Client: The target is a bacterial host attachment protein.
Target sequence: MKKEVGLWIDHRKAVIVTIEDEIEVTLEIRSNVEKHARFSSGAQSKDPNQPKGSTAEDMRDRQFGDHLDSFYDGIISMIRKADSIWIFGPGEAKGELEKRLKLAGLGERIVGIETVDKMTDRQIATKIRDRYLR
Starting nanobody, numbered sequentially along the chain: QVQLQESGGGSVQAGGSLTLSCAASGYNDVNLKMGWFRQAPGKENEGVAAISLFGTYTTYADSVKGRFTISRDNAKDTVYLRMNSLKPEDTAIYYCASIFLSLVNLGFEIYWGQGTQVTVSS

The predicted pose of the binder on its target:
Amino acid sequence: MKKEVGLWIDHRKAVIVTIEDEIEVTLEIRSNVEKHARFSSGAQSKDPNQPKGSTAEDMRDRQFGDHLDSFYDGIISMIRKADSIWIFGPGEAKGELEKRLKLAGLGERIVGIETVDKMTDRQIATKIRDRYLR
Amino acid sequence: QVQLQESGGGSVQAGGSLTLSCAASGYNDVNLKMGWFRQAPGKENEGVAAISLFGTYTTYADSVKGRFTISRDNAKDTVYLRMNSLKPEDTAIYYCASIFLSLVNLGFEIYWGQGTQVTVSS
Repeated sequence: MKKEVGLWIDHRKAVIVTIEDEIEVTLEIRSNVEKHARFSSGAQSKDPNQPKGSTAEDMRDRQFGDHLDSFYDGIISMIRKADSIWIFGPGEAKGELEKRLKLAGLGERIVGIETVDKMTDRQIATKIRDRYLR
Repeated sequence: QVQLQESGGGSVQAGGSLTLSCAASGYNDVNLKMGWFRQAPGKENEGVAAISLFGTYTTYADSVKGRFTISRDNAKDTVYLRMNSLKPEDTAIYYCASIFLSLVNLGFEIYWGQGTQVTVSS
């Protein structure tokens, strides 16, 4: 039971195509973070009645959510059981993901890294099918 | 729902040590980056330390470098903050934070704990 993964990635999103037993699944992970923060009453005593998404909360979320490391770790958590991983994309994100995959002990699973321009989800899926299903 | 529960706060004399713990619970989510923030009376919220899912990347505020150590145990979904050489300036409410990947909508979400008090007396 061979699990094969290809993905297109930039700093805004990853489109992940998984093929297992000739069954194709496409997933999209975006790098933006949605806020679900809850605070005790003492935690928010600075500015009572501040509106949702206040400047102080936004700054704290940005400082903690340097989102690229969690974005890459989230992708790795989804693909770490794959037997082969093919990565493509237009910029630096593919190399950054490769480095994290190697640090996670998955470097030998990487079968290729390719620079490509922006692609539609359909183009991405076709490229991956052509490699893994012929 | 995702919940974060801090523990290990308390009072200690300057030069002492404390270890904070934060346990994450939830289903259909992947617990990714975890970290600690603090807020002292009359001061802005400040990031203290953070650790990536696999523990390979850590960050620290300059004010705590060399004194505080962040670590995690993924089998328990728990992050730790070992605080050594504590100073009165470290007195604050300490909040755990985590970024989760929701397996339902494949979105990243930040959650915060209720906070635990650390008091360092002279």
No binding has been measured here; the structures and the binding effects alike are computational predictions.
The first variant is L101G+Y111F, both in CDR3. In the parent, L101 packs against target residues G74 and M78, and Y111 lies against target H36. Should this variant be considered a downgrade from the parent?

Consultant: Yes, a large downgrade, by prediction. The model no longer settles on a credible way for the nanobody to sit on the target, so there are no new contacts to read. Glycine has no side chain to offer M78, which may contribute, but the pair cannot be separated. The parent stays as it is.

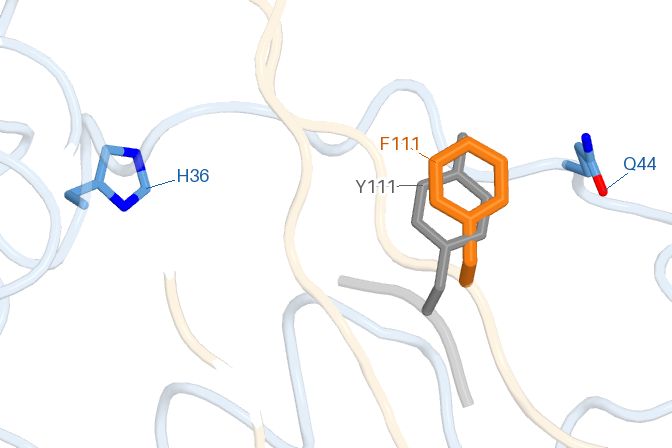
Close-up of Y111F near target residues H36 and Q44, with the old side chain in gray, the new one in orange and the target's residues in blue. Dashes in these pictures mark polar contacts in a single prediction; the text follows the consensus of the predictions, so the two can differ.

Client: Next is F108L+I110Y, also in CDR3. F108 covers a broad patch of the target (I29, R30, S31, V33, S70, F71 and G74), and its backbone hydrogen-bonds with that of E34. I110 packs on V33 and D61, with backbone hydrogen bonds to E34 and H36. Is this an upgrade?

Consultant: No, a predicted downgrade. The binder shifts on the target. L108 now makes only light contact with its old patch, while Y110 packs on M59 and R60. Both residues lose their backbone bonds, and framework residues F37, N45 and W112 all leave R60. New hydrogen bonds from Q39 and T59 to the target's backbone apparently don't compensate. The parent is unchanged.

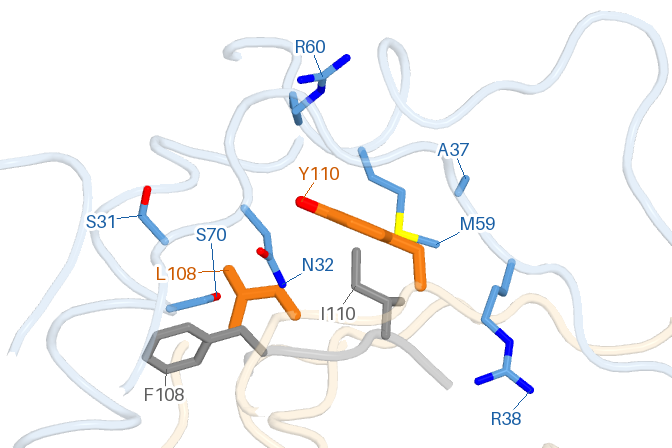
Close-up of F108L and I110Y, with target residues S31, N32, A37, R38, M59, R60 and S70.

Client: Evaluate L32M+I110K against the same parent. L32, in CDR1, packs on target S70, D73 and G74; I110 has the contacts just described.

Consultant: It probably underperforms the parent by a wide margin. No dependable placement on the target emerges. K110 would put a positive charge close to target R60, a plausible source of repulsion, but L32M changes at the same time and the contacts can't settle the matter. Neither replacement is kept.

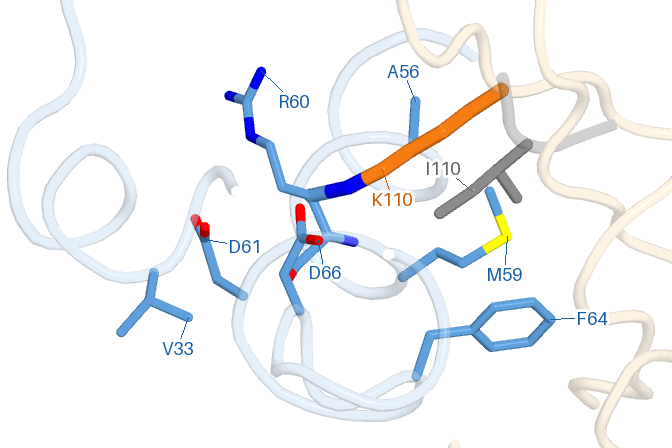
Close-up of I110K, with target residues V33, A56, M59, R60, D61, F64 and D66.

Client: What happens to binding when the binder carries L53S+L101G? L53, in CDR2, packs on target D73 and hydrogen-bonds to it through its own backbone. L101 packs on G74 and M78.

Consultant: Binding probably deteriorates badly, again with no reliable arrangement of the two proteins. Both replacements remove apolar bulk, so lost packing is a reasonable suspicion. This is the second failed pair containing L101G, though neither pair isolates it. The parent stands.

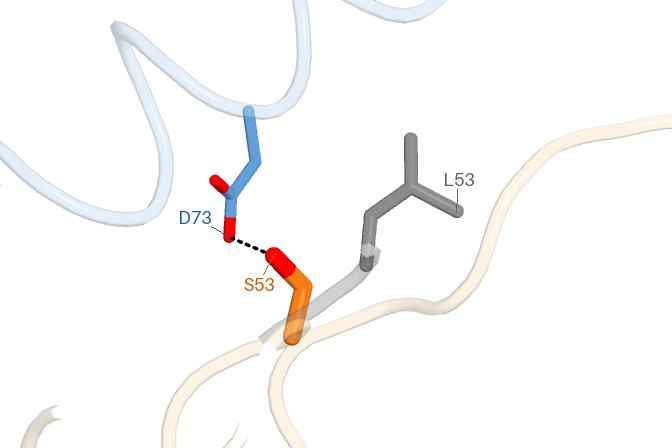
Close-up of L53S beside target residue D73.

Client: How would you describe the impact of L32R+F108W? L32 sits by S70, D73 and G74, and F108 covers the broad patch from I29 to G74.

Consultant: Strongly negative, most likely. The prediction loses its grip on how the partners fit together. An arginine near D73 might look attractive on charge alone, but any such benefit doesn't show. The tryptophan may be too bulky for the space F108 occupies, though nothing here separates the two effects. The parent is retained.

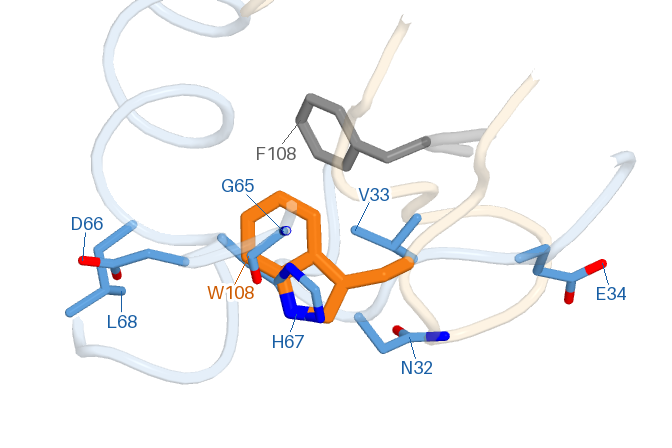
Close-up of F108W, the variant laid onto the earlier design's pose, with target residues N32, V33, E34, G65, D66, H67 and L68.

Client: Would L32Q+L103V be a downgrade? L32 has the same three neighbours, while L103, in CDR3, only grazes target M78.

Consultant: Yes, a severe one, according to the predictions. The binding arrangement can't be modelled with any confidence. Since L103 contributes little contact, the exchange of apolar L32 for polar glutamine is the likelier problem, but that is an inference from a paired change. The parent carries on.

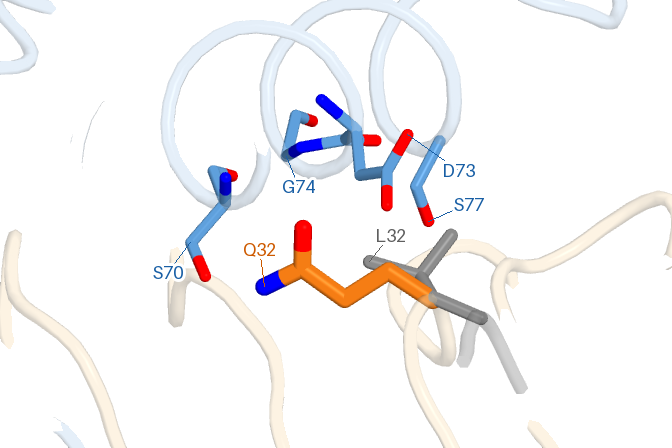
Close-up of L32Q, with target residues S70, D73, G74 and S77.

Client: Now T56I+L106Y. T56, in CDR2, has no steady contact with the target; L106, in CDR3, packs on L27. Is this an upgrade?

Consultant: Yes, a predicted upgrade, and both replacements enter the parent. I56 now packs on target L103 and A104, and Y106 still packs on L27. The apolar isoleucine suits those apolar neighbours, which probably helps, although the share owed to each replacement is unknown. The gain comes despite the loss of N45's packing on R60 and F108's backbone bond with E34.

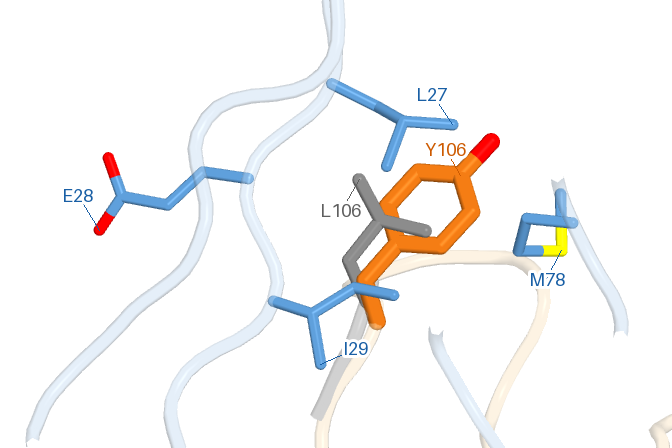
Close-up of L106Y, with target residues L27, E28, I29 and M78.

Client: Evaluate K33P+I110D in this new parent. K33, in CDR1, forms a salt bridge with target D69, packs on F64 and hydrogen-bonds to F64's backbone. I110 now packs on F64.

Consultant: It probably underperforms the parent, and heavily. No trustworthy interface is predicted. Proline cannot carry K33's positive charge, so the salt bridge with D69 has to go, a likely part of the damage. What I110D contributes can't be told from this pair. Both are dropped.

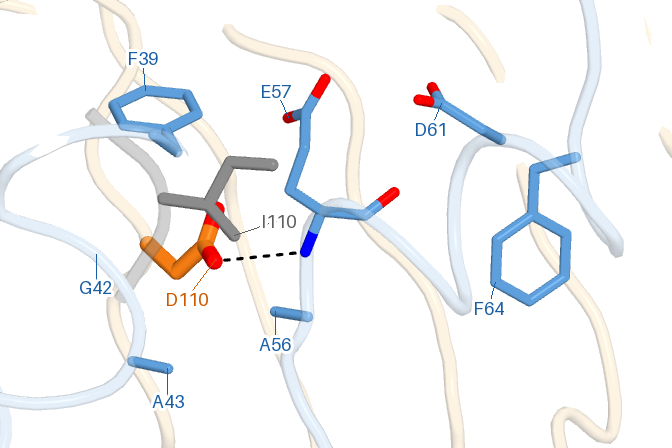
Close-up of I110D, with target residues F39, G42, A43, A56, E57, D61 and F64.

Client: What happens to binding with S102N+I110D? S102, in CDR3, has no steady target contact, and I110 still packs on F64.

Consultant: Binding probably stays level. N102 also finds no steady contact. D110 forms a salt bridge with target R60 and packs on A56, while the binder shifts so that F37, A97 and I99 pack on M59; A97 and I99 leave F64. The new charge pairing may offset the lost apolar contact. Aspartate at 110 is therefore tolerable in this setting, which points suspicion for the previous failure towards K33P. With no gain, the parent is kept.

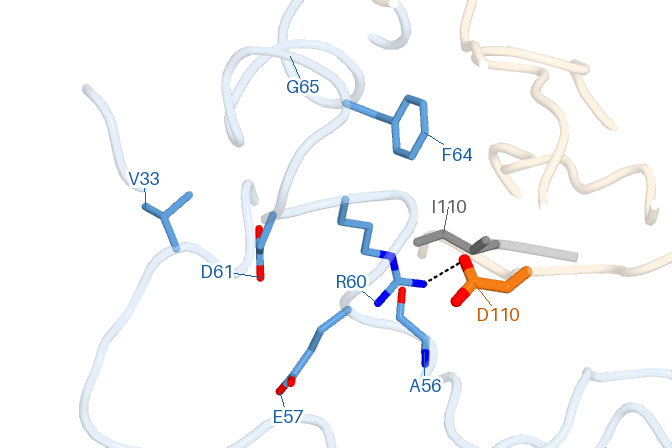
Close-up of I110D, with target residues V33, A56, E57, R60, D61, F64 and G65.

Client: How would you describe the impact of M34T+F108V? M34, in CDR1, just brushes target F64. F108 now packs on I29, V33, S70 and F71.

Consultant: Negative, most likely. T34 still just brushes F64, but V108 packs only on V33 and A37, with a backbone hydrogen bond to R38. The binder shifts: K33 now pairs with E34, and L32 and L101 both leave G74. Valine's smaller side chain probably fills the patch less well. The parent doesn't change.

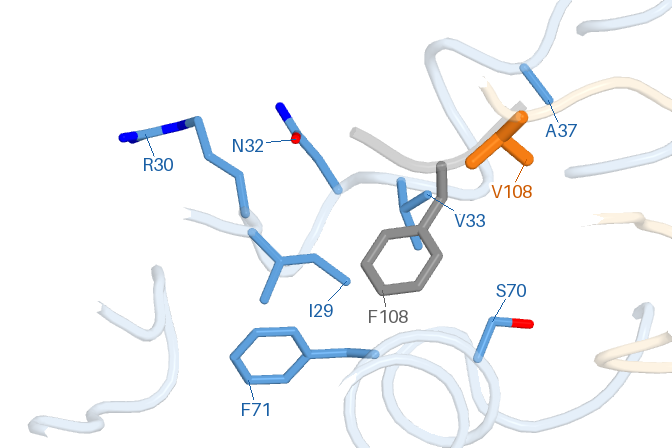
Close-up of F108V, with target residues I29, R30, N32, V33, A37, S70 and F71.

Client: Should L101K+L103A be considered a downgrade? L101 packs on G74 and M78, and L103 now packs on M78 as well.

Consultant: Yes, and a large one, by prediction. The modelled complex loses any convincing form. One replacement puts a charge beside apolar M78 and the other trims apolar bulk there, so weaker packing is a fair inference for the pair. Neither is adopted.

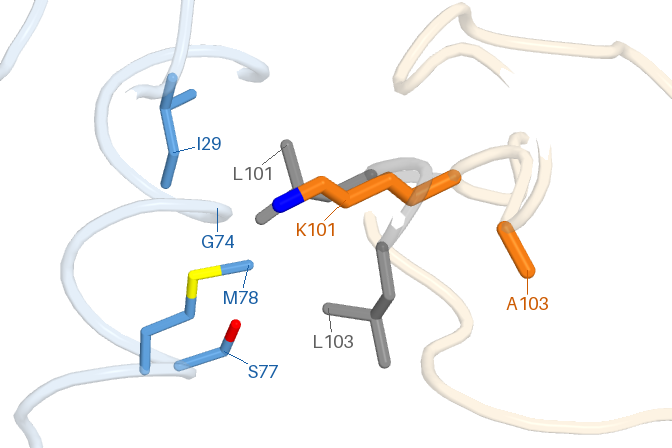
Close-up of L101K and L103A, with target residues I29, G74, S77 and M78.

Client: Is K33Y+L53K an upgrade? K33 holds its salt bridge with D69 and its contacts with F64; L53 packs on D73 and bonds to it through its backbone.

Consultant: No, a marked downgrade in the predictions, with no dependable pose. Tyrosine can't replace K33's charge opposite D69. K53 does bring a positive charge near D73, yet that evidently doesn't rescue the pair. The parent remains.

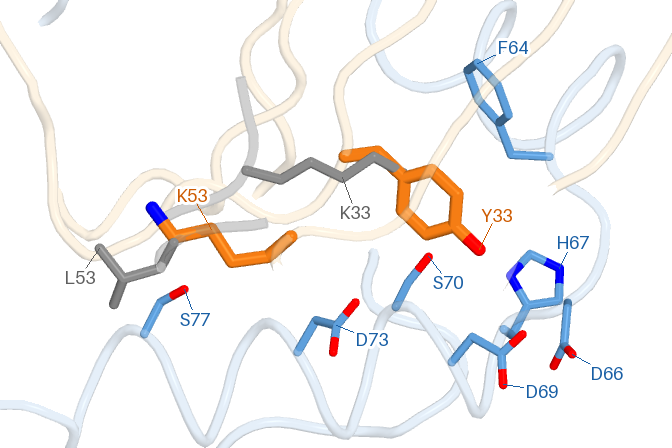
Close-up of K33Y and L53K, with target residues F64, D66, H67, D69, S70, D73 and S77.

Client: Evaluate F108L+I110W. F108 packs on I29, V33, S70 and F71; I110 packs on F64.

Consultant: It probably outperforms the parent, and both replacements are carried forward. L108 packs on S31, V33 and F71, and W110 spreads over M59, R60 and F64; both form backbone hydrogen bonds with E34. Elsewhere, E44 gains a salt bridge with R62. Tryptophan's large aromatic surface is a plausible advantage. F108L lost earlier alongside I110Y, but the parent was different then, so the comparison isn't clean.

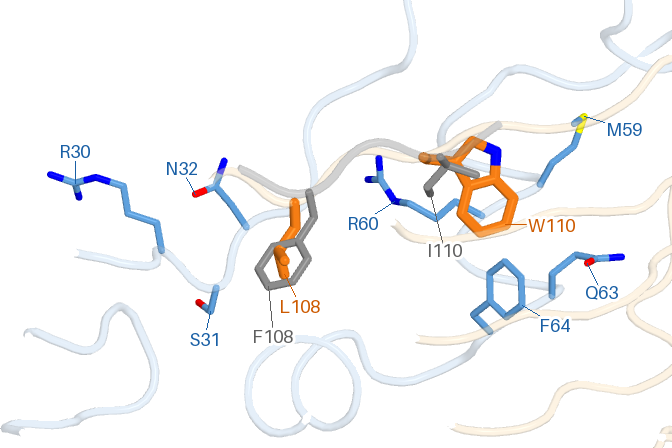
Close-up of F108L and I110W, with target residues R30, S31, N32, M59, R60, Q63 and F64.

Client: What happens to binding with V30N+W110D? V30, in CDR1, barely meets target S77, while W110 has the contacts you just listed.

Consultant: Binding probably deteriorates sharply, and the interface can't be placed with confidence. Aspartate gives up the tryptophan's broad packing, the likelier loss given how little V30 touches. It was tolerated in place of isoleucine, but that was in an earlier parent. The current parent stays.

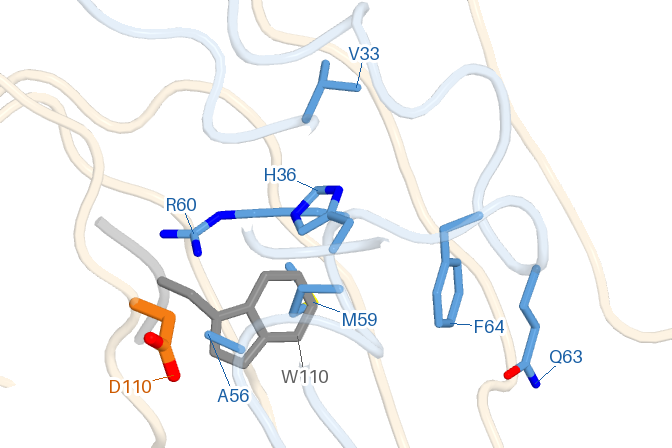
Close-up of W110D, with target residues V33, H36, A56, M59, R60, Q63 and F64.

Client: How would you describe the impact of L53Q+Y106F? L53 packs on D73, and Y106 packs on L27 and M78.

Consultant: Negative, most likely. F106 keeps both of its partners, but Q53 has only faint contact with D73 and S77. F54 also leaves I76, W112 leaves M59, and the E44 salt bridge with R62 disappears. The weakened contact at 53 is the more visible local change, though Y106F can't be cleared. The parent is unaltered.

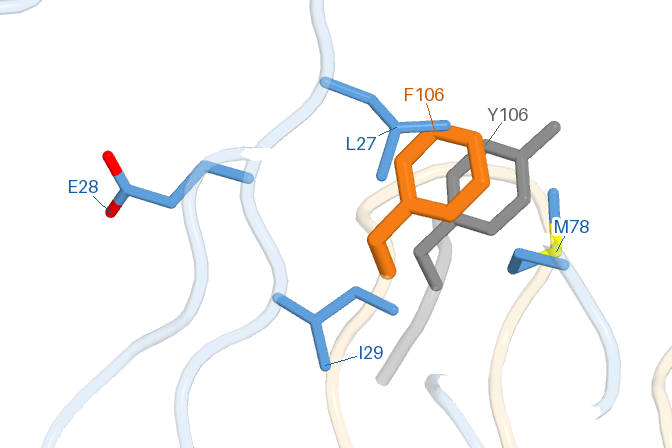
Close-up of Y106F, with target residues L27, E28, I29 and M78.

Client: Is F54Y+Y111D a downgrade? F54, in CDR2, packs on D73, I76 and A104; Y111 packs on H36 and R38.

Consultant: No, a predicted upgrade, and both replacements join the parent. Y54 packs on I76 and R80 and hydrogen-bonds to R80. D111 forms a salt bridge with K35 and still packs on H36. An acidic side chain suits this basic corner of the target, and tyrosine adds a polar group near R80; either or both may explain the gain.

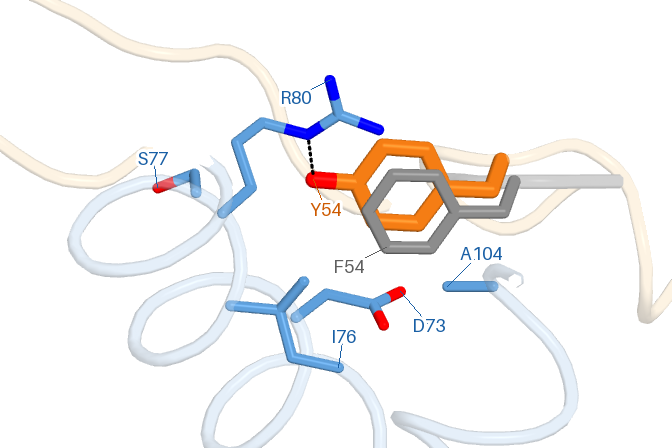
Close-up of F54Y, with target residues D73, I76, S77, R80 and A104.

Client: And W110N+D111Y: is that an upgrade? W110 now packs on V33, K35 and R60, with backbone bonds to E34 and H36. D111 holds K35 and packs on H36.

Consultant: No, a predicted downgrade. N110 packs only on M59, and Y111 makes slight contact with D47 and M59. The binder shifts, and Y54 loses its hydrogen bond to R80. Losing both the large aromatic surface and the charge pairing probably hurts, in proportions that remain unknown. Neither replacement is kept.

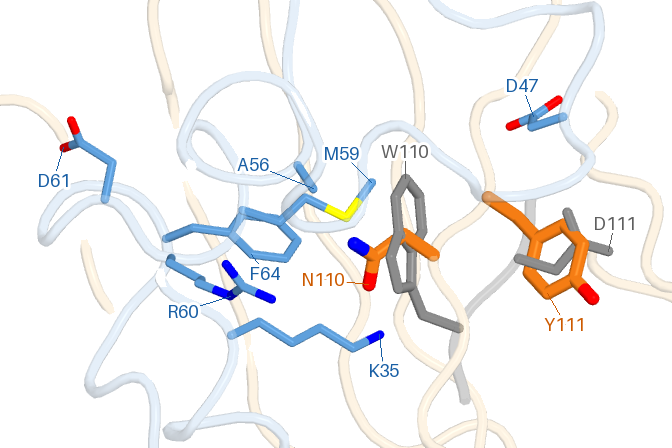
Close-up of W110N and D111Y, with target residues K35, D47, A56, M59, R60, D61 and F64.

Client: Which design is best overall, then?

Consultant: The parent carrying F54Y, T56I, L106Y, F108L, I110W and Y111D. It is predicted to bind far better than the start, through a confidently modelled interface.
Final nanobody: QVQLQESGGGSVQAGGSLTLSCAASGYNDVNLKMGWFRQAPGKENEGVAAISLYGIYTTYADSVKGRFTISRDNAKDTVYLRMNSLKPEDTAIYYCASIFLSLVNYGLEWDWGQGTQVTVSS

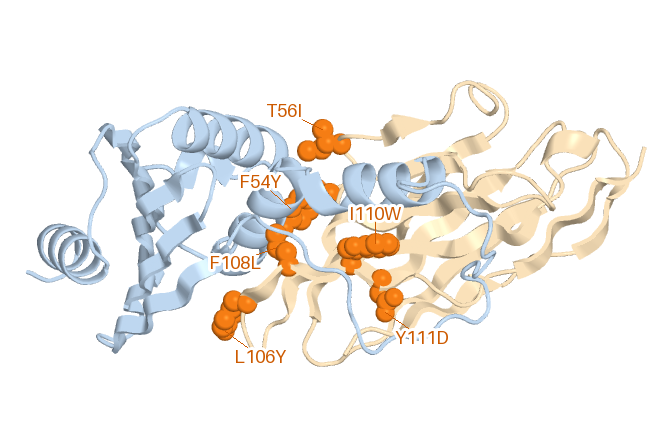
The whole final complex, with the target in pale blue, the binder in pale orange and the side chains that differ from the start as orange spheres.

Client: What does this target want from a binder?

Consultant: The predictions favor an apolar core with well-placed charges around it. At binder positions 32, 101 and 103, keep leucine against the target surface around S70, G74 and M78. Every polar, charged or smaller replacement tried there sits in a pair that fails badly, as does L32M, though none is tested alone. Leucine also looks best at 53, beside D73: serine, lysine and glutamine all appear in losing pairs.

At 33, keep lysine for D69 and F64; proline and tyrosine both coincide with large losses. At 56, an apolar side chain suits target L103 and A104. At 54, tyrosine can pack on I76 and reach R80. Position 106 accepts tyrosine against L27 and M78, while the case against phenylalanine is unresolved.

At 108, leucine works alongside W110, whereas valine and tryptophan appear only in losing pairs. At 110, favor a broad aromatic, specifically tryptophan: tyrosine, lysine and asparagine come with losses, and aspartate is at best neutral. At 111, an acidic residue suits K35 and H36.

Avoid stripping apolar bulk from the core or giving up the charge partners of D69 and K35. Because every variant changes two residues, these remain preferences drawn from predictions, not proven rules for single positions.